An arginine sits on a helix at the edge of a largely hydrophobic patch on the target, a KH domain-containing protein from Cyanophyceae. The binder is a nanobody, numbered sequentially along its chain, as is the target. All structures and binding effects here are computed, and none is measured.

Target sequence: MPDYATLTRLLIEPLVEDPASLHIDLEATCGGGRIWVRVSFDNQDKGRVFGRGGRTLTAIRQILISSALMVGQRLNVEVHNPMARPDHPSRRGDWA

Starting nanobody: EVQLVESGGGLVQAGGSLRLSCVASGIKRDSKVMAWYRQPPGNERDWVATIVSSYLIYADSVKGRFTVSRDNAKNTLYLQMNSLEPEDTATYYCWDLVNEIWGQGTLVTVSS

Backbone model:
């Protein structure tokens, strides 16, 4: 199984001002057949992470989805604003 | 300023091979996330391959035929294309994720 947390960090960390503000959560469902990658970062970095017309985030999603397909997994990327807090125990938002 | 310059495109017969190069120039030589895209005539730009640190990730359509690699000392990204087919005909672009920069493109034409 690919290390999705490491790959996600390698893709997004260069786009945020403070690496400590980048939070990545992984959840596997459907017996491990589906991977949820949940990402939050300082709202001021939203423009750089999404890119013009959302193109950068779209590329990041494609890369992660393709890496999962190589091992027969389906992958979703969810981007949360900081106020939704990725560590909130009862809620998992979905920006995409 | 950072610039990406692709080269190595040309006309090749089906079954042939080409190696594309993308040289990054400017004051930044540390871009770690780079990719190849291609735009077939009359179509949208499609993702081909990405290199992230030591991870190599390919679109299904090119897996096993194309290989991406990088020479970090030369800040050059390579795309080795083998077993080329007419559907690989496209302008190939290098892309730098962090700087959001595309190259000018290099045309690859694969004849039947």
């Amino acid at each position: 199984m690919p290390d999705y947390a490491t790959l996600t960090r390698l893709l997004i960390e260069p786009l945020v001002e403070d690496p400590a503000s980048l939070h990545i959560d992984l959840e596997a469902t459907c017996g491990g057949g589906r991977i949820w990658v949940r990402v939050s970062f300082d709202n001021q970095d939203k423009g750089r992470v999404f890119g013009r017309g959302g193109r950068t985030l779209t590329a990041i999603r494609q890369i992660l989805i393709s890496s999962a397909l190589m091992v027969g997994q389906r992958l979703n990327v969810e981007v949360h604003n900081p106020m939704a807090r990725p560590d909130h125990p009862s809620r998992r938002g979905d920006w995409a | 300023e950072v610039q990406l310059v692709e080269s190595g495109g040309g006309l090749v017969q089906a079954g042939g091979s080409l190696r594309l190069s993308c040289v990054a120039s400017g004051i930044k030589r540390d871009s770690k996330v780079m990719a190849w895209y291609r735009q077939p005539p009359g179509n949208e730009r499609d993702w081909v391959a990405t290199i992230v640190s030591s991870y190599l990730i390919y679109a299904d359509s090119v897996k096993g035929r194309f290989t991406v690699s990088r020479d970090n000392a030369k800040n050059t990204l390579y795309l080795q294309m083998n077993s080329l087919e007419p559907e690989d005909t496209a302008t190939y672009y290098c892309w730098d994720l962090v700087n959001e920069i595309w190259g000018q493109g290099t045309l690859v034409t694969v004849s039947s």

At the start, the binder's CDR1 touches target Leu11, while CDR2 covers Leu7, Leu10, Leu11, Ile63, Ser66 and Ser67. CDR3 meets Pro14, Leu15, Thr56, Ala59 and Ile60, and framework Trp47 rests on Gln62 and Ser66. The arginine is target Arg55. Each trial makes replacements in the incumbent, the best design so far, and is compared with it.

## Trial 1: CDR2 and CDR3

What happens with Ser53Ala, Tyr58Arg and Leu97Ile?

Prediction: The variant ranks far lower, and the starting design stays. Binder Ser53 had touched target Leu10, and Leu97 had lain against Leu15, Thr56 and Ile60, while Tyr58 had no steady partner. Isoleucine branches nearer the backbone and may fit poorly, but the model cannot place this variant reliably, so the cause is unclear.

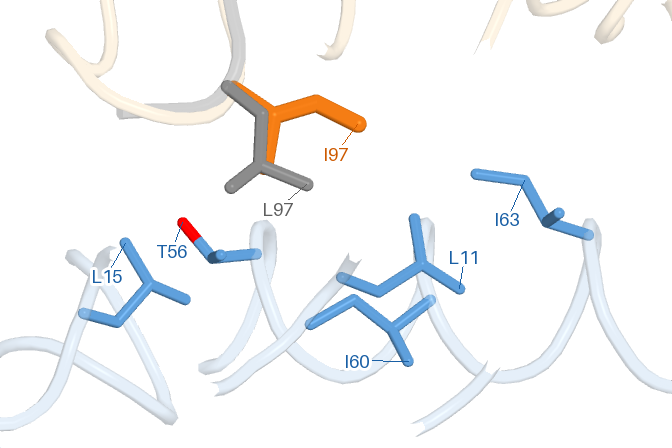
Leu97Ile near target Leu15, Thr56 and Ile60, with the old side chain gray, the new one orange and target residues blue. Throughout, dashed lines are the polar contacts of just the one model drawn; the description keeps to bonds found in a majority of the models.

## Trial 2: Positions 57, 99 and 100

How do Ile57Val, Asn99Arg and Glu100Asp fare?

Prediction: The design is more likely to bind, by the model, and becomes the incumbent. Position 100 trades a hydrogen bond to target Thr56 for a salt bridge with Arg55, perhaps because the shorter acid places its charge better. Position 57 moves from target Leu7, Ser66 and Ser67 to Ile63, and position 99 still has no steady contact. Binder Val98 gains Leu15 while Leu97 loses Ile60. No single replacement can take the credit.

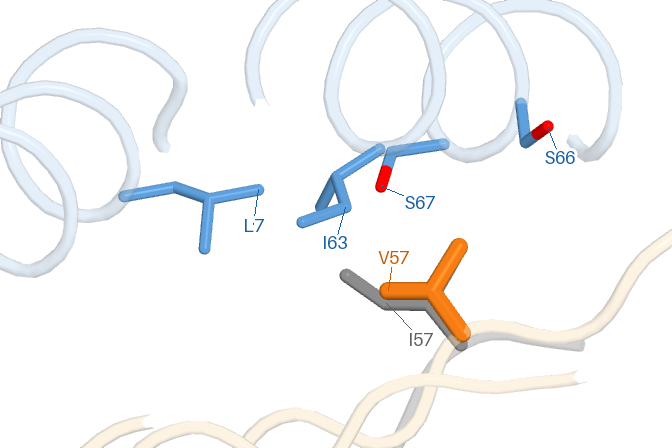
Ile57Val among target Leu7, Ile63, Ser66 and Ser67.

## Trial 3: Positions 57, 58 and 97

What follows from Val57Met, Tyr58Arg and Leu97Ile?

Prediction: The ranking drops sharply, and the incumbent holds. Binder Val57 had sat on target Ile63, Tyr58 had grazed Ser66, and Leu97 had met Leu15 and Thr56. No trustworthy pose emerges. Tyr58Arg and Leu97Ile were also in trial 1, making both suspect without separating them.

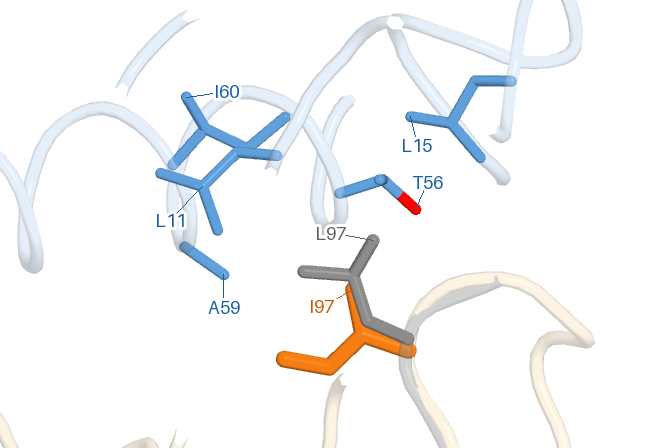
Leu97Ile, laid onto the earlier pose, near target Leu15, Thr56 and Ile60.

## Trial 4: Position 97

What does Leu97Met do alone?

Prediction: It ranks higher and is carried forward. Methionine keeps leucine's contacts with target Leu15 and Thr56 and also reaches Ile60. Its flexible, unbranched side chain probably settles more fully into this mostly nonpolar hollow.

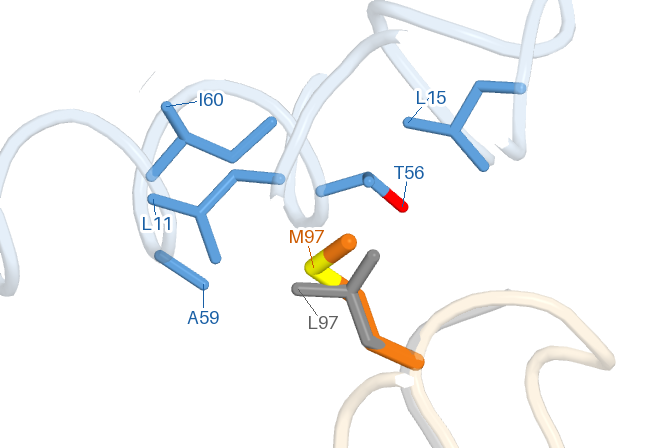
Leu97Met beside target Leu15, Thr56 and Ile60.

## Trial 5: Position 100

How does Asp100Tyr compare?

Prediction: Binding becomes much less likely, by the model, so Asp100 stays. Tyrosine lacks the negative charge that paired with target Arg55, and the complex has no dependable pose. The lost salt bridge, the ring's bulk or both could be responsible.

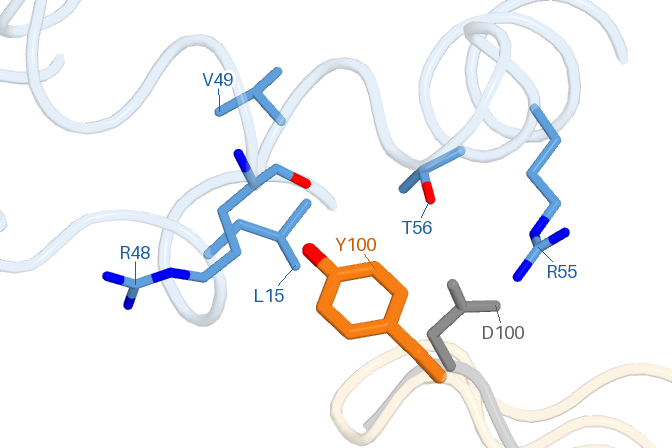
Asp100Tyr, laid onto the earlier pose, near target Arg48, Arg55 and Thr56.

## Trial 6: CDR1 and CDR2

What comes of Lys32Arg, Ser53Asp and Val57Ala?

Prediction: This variant ranks well below the incumbent and is dropped. Position 32 moves from target Pro14 to Leu10, Asp53 only brushes Leu10, and Ala57 hardly reaches Ile63. An acid beside a leucine and a shortened hydrophobic side chain could both thin the packing.

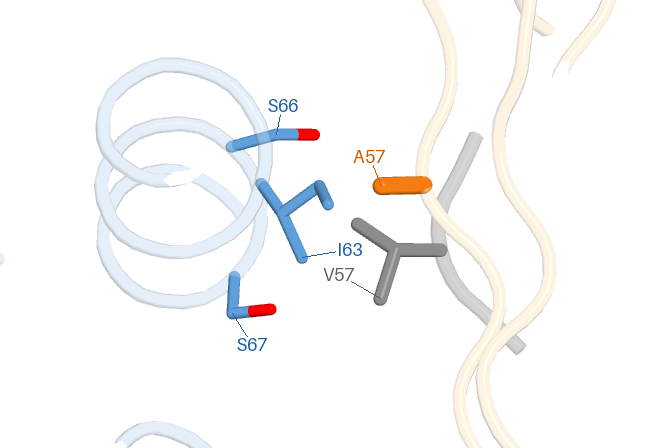
Val57Ala near target Ile63, Ser66 and Ser67.

## Trial 7: Position 30

Does Asp30Pro change the ranking?

Prediction: It ranks about level, and Asp30 is retained. Neither side chain steadily touches the target. Elsewhere, binder Tyr55 loses target Thr6, and Met97 and Val98 lose Leu15, so some contacts can lapse at little predicted cost.

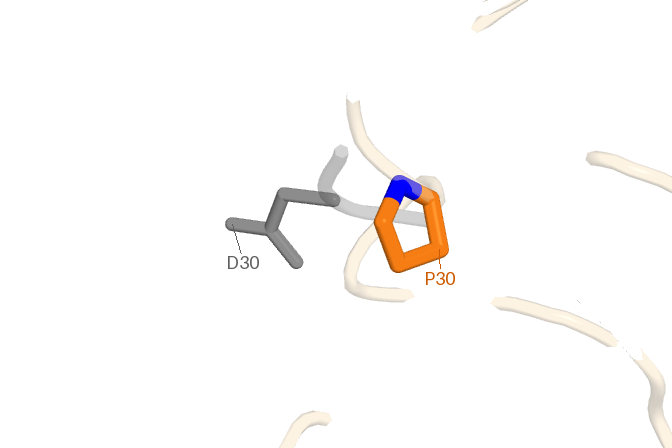
Asp30Pro, with no target residue close enough to draw.

## Trial 8: Position 54

What is the effect of Ser54Glu?

Prediction: The ranking is essentially unchanged, and the incumbent stays. Neither serine nor glutamate has a steady target partner here, which may be why the added charge matters little.

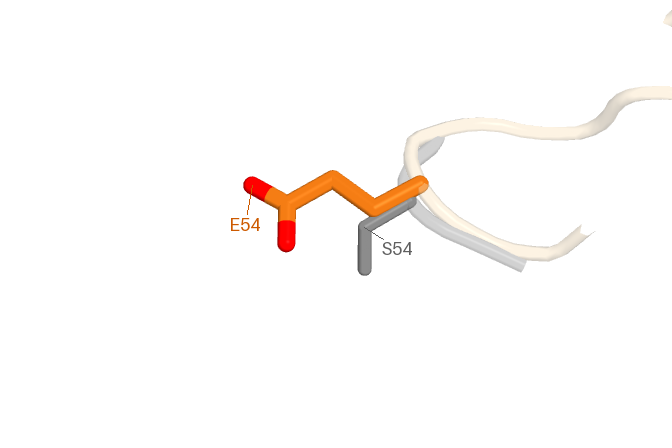
Ser54Glu, with no target residue near enough to show.

## Trial 9: Position 95

How does the design respond to Trp95Leu?

Prediction: It is far less likely to bind, by the model, and Trp95 stays. Tryptophan had rested on target Ala59, whereas leucine finds no steady contact. The pose shifts: binder Val33 loses Leu11, Trp47 loses Ser66, and Val52 loses Leu10. The large ring may fill the space over the small alanine and so seat the whole nanobody.

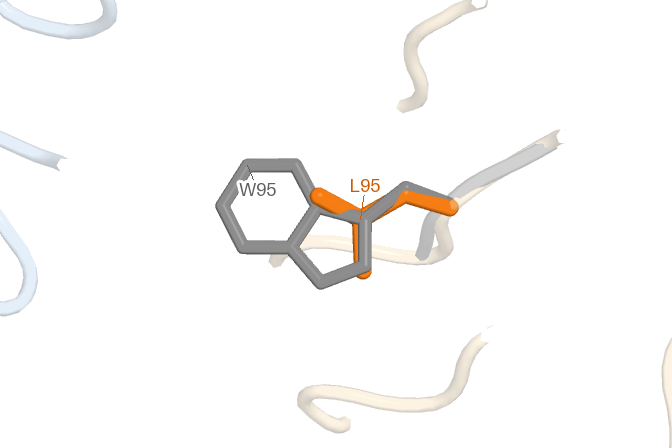
Trp95Leu, with the old binder laid onto the new pose and no target residue close enough to draw.

## Trial 10: Positions 50, 55 and 100

Where do Thr50Ile, Tyr55Gln and Asp100Ser leave the design?

Prediction: It ranks far lower and is set aside. Binder Thr50 had touched target Ile63, Tyr55 had covered Thr6, Leu7 and Leu10, and Asp100 had paired with Arg55. Losing both the ring and the charge is plausibly costly, though the pose is too uncertain to show new contacts.

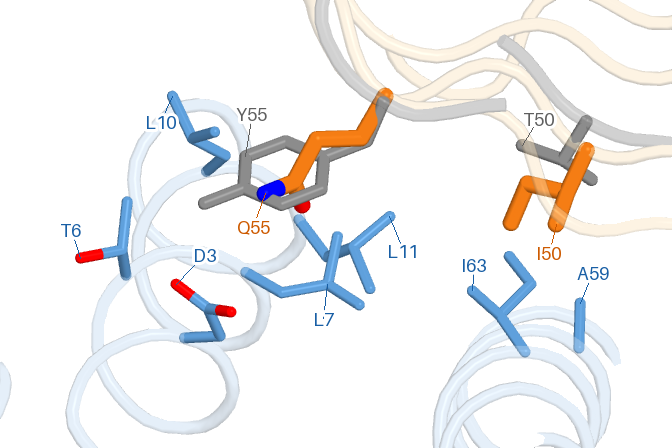
Tyr55Gln and Thr50Ile, laid onto the earlier pose, near target Thr6, Leu7, Leu10 and Ile63.

## Trial 11: CDR3

What do Met97Asn, Val98Met and Asp100Arg bring?

Prediction: The design ranks much lower, leaving the incumbent in place. No reliable pose is found. Polar asparagine replaces the methionine against target Leu15, Thr56 and Ile60, a longer side chain replaces the valine on Pro14 and Leu15, and a positive charge replaces the partner of Arg55. Any of these could contribute.

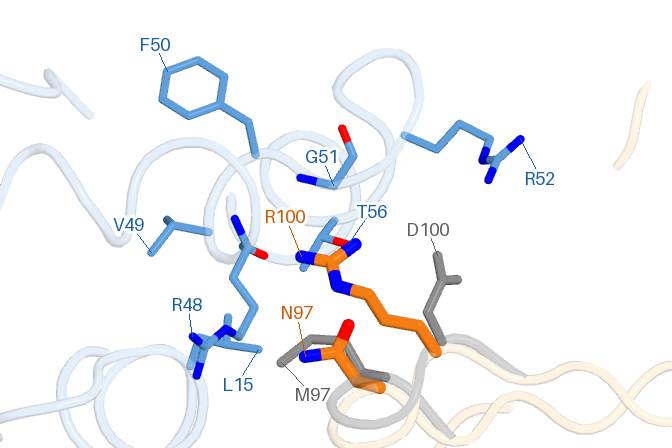
Met97Asn and Asp100Arg, laid onto the earlier pose, near target Leu15, Arg48, Arg52 and Thr56.

## Trial 12: All three loops

What results from Lys32Tyr, Ser53Arg and Asp100Trp?

Prediction: By the model, binding is far less likely, and none is kept. Bulkier residues replace those that met target Pro14, Leu10 and Arg55, respectively, and the binder's placement becomes uncertain. As trial 5 suggests, a ring in place of Asp100 might alone suffice.

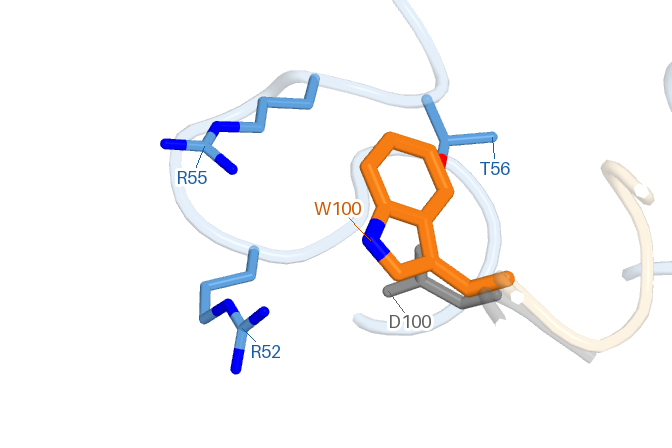
Asp100Trp near target Arg52, Arg55 and Thr56.

## Trial 13: Positions 57, 97 and 100

How do Val57Leu, Met97Leu and Asp100Glu rank?

Prediction: Together they rank far below the incumbent, which stays. Binder Leu57 only skims target Ile63 and Ser67, and Leu97 keeps Leu15 and Ile60 but loses Thr56. Glu100 hydrogen-bonds to Thr56 and the Arg52 backbone instead of pairing with Arg55. Side-chain length seems to matter even when chemistry is conserved, although the effects cannot be separated.

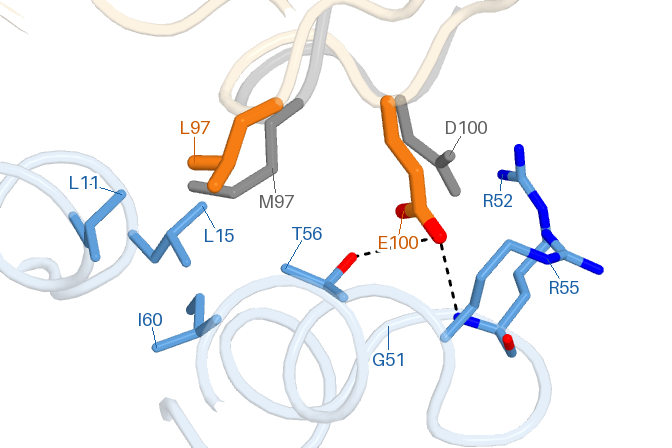
Met97Leu and Asp100Glu near target Leu15, Arg52, Arg55, Thr56 and Ile60.

## Trial 14: Positions 33, 55 and 100

What happens under Val33His, Tyr55Asp and Asp100Gly?

Prediction: The ranking falls steeply, and the variant is discarded. It has no credible pose. Polar or charged groups replace the side chains that covered target Leu11, Leu7 and Leu10, and glycine offers Arg55 no charged partner. Each is a plausible liability.

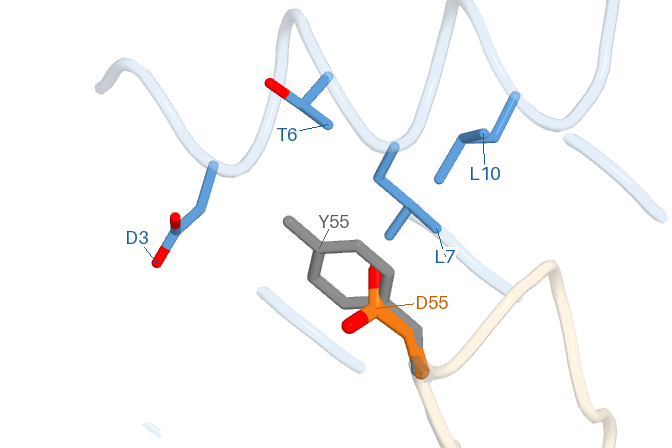
Tyr55Asp, laid onto the earlier pose, near target Asp3, Thr6, Leu7 and Leu10.

## Trial 15: CDR2

How do Ser53Thr, Tyr55Phe and Val57Ile perform?

Prediction: The design is less likely to bind, by the model, so the incumbent remains. Binder Thr53 only grazes target Leu10, Phe55 keeps Leu10 but loses Thr6 and Leu7, and Ile57 still meets Ile63. Elsewhere, binder Trp95 gains Thr56 and Trp102 gains Arg55, while Val98 loses Leu15. Reduced coverage of the target's first helix may outweigh those gains.

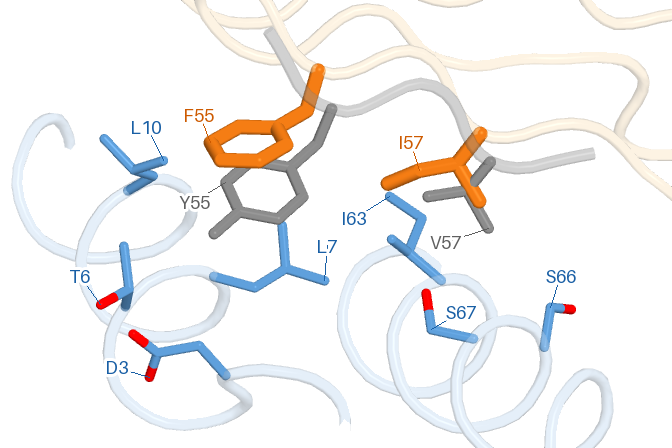
Tyr55Phe and Val57Ile near target Thr6, Leu7, Leu10 and Ile63.

## Trial 16: Positions 31, 53 and 54

What follows from Ser31Pro, Ser53Lys and Ser54Glu?

Prediction: This design ranks higher and becomes the incumbent. Lys53 touches target Leu10, as serine did, while positions 31 and 54 still lack steady partners, so the contacts do not explain the gain. Ser54Glu alone was neutral in trial 8. Lysine's hydrocarbon stem may suit the leucine, or proline may stiffen CDR1.

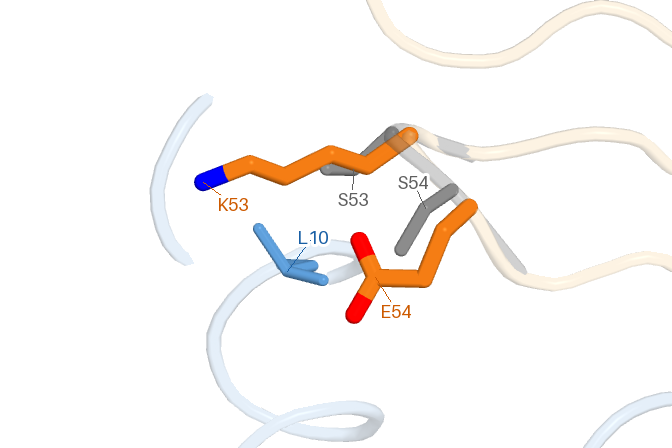
Ser53Lys and Ser54Glu beside target Leu10.

## Trial 17: Position 95

What does Trp95Gln do?

Prediction: It ranks far lower, and tryptophan is retained. The ring had lain against target Arg55 and Ala59, and with glutamine the model finds no reliable pose. Since nonpolar leucine also fared badly, the ring's size and flat shape probably matter beyond simple hydrophobicity.

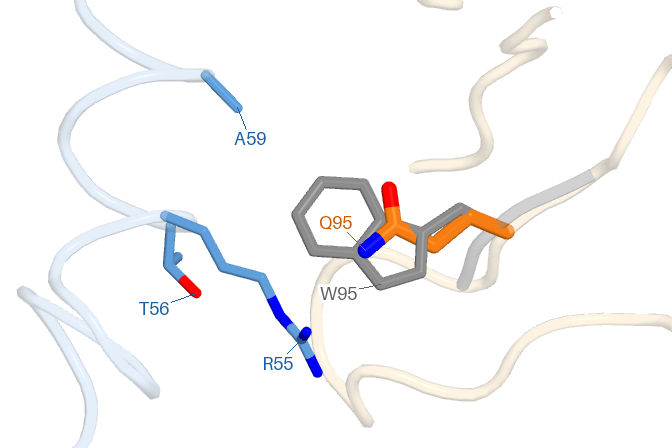
Trp95Gln, laid onto the earlier pose, near target Arg55, Thr56 and Ala59.

## What this target wants

The overall best design comes from trial 16. It carries Ser31Pro, Ser53Lys, Ser54Glu, Ile57Val, Leu97Met, Asn99Arg and Glu100Asp, ranks far higher than the start, and has a confidently predicted interface.

Final nanobody: EVQLVESGGGLVQAGGSLRLSCVASGIKRDPKVMAWYRQPPGNERDWVATIVKEYLVYADSVKGRFTVSRDNAKNTLYLQMNSLEPEDTATYYCWDMVRDIWGQGTLVTVSS

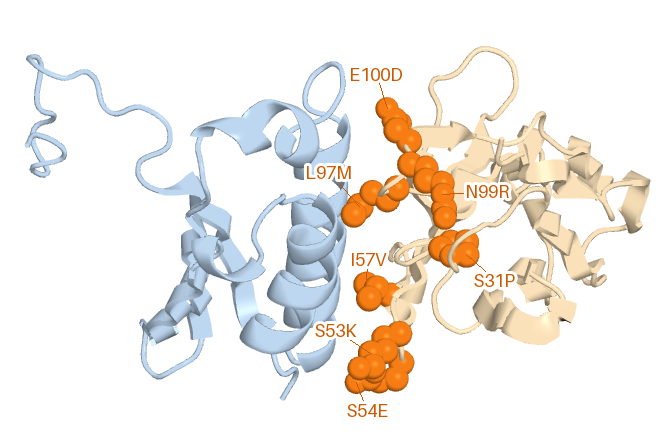
The final complex, with the target pale blue, the binder pale orange and side chains that differ from the start as orange spheres.

The predictions favor hydrophobic coverage of the target's helices, with a salt bridge at the edge. Single replacements give the clearest guidance, all in the binder's CDR3: a broad tryptophan at 95 against target Ala59 and Arg55, a flexible methionine at 97 reaching Thr56 and Ile60, and a short acid, Asp100, facing Arg55.

Combined replacements suggest, less firmly, keeping binder Tyr55 over target Thr6, Leu7 and Leu10, a compact Val57 on Ile63, and nonpolar Val33 and Val98 on Leu11 and on Pro14 and Leu15, respectively. Binder Trp47, Thr50, Val52, Lys32, Lys53 and Lys63 add packing but were never tested alone. Positions 30 and 54 tolerate the replacements tried.

The predictions argue against shrinking Trp95, giving up the charge or short reach of Asp100, and placing small polar groups against the target's leucines.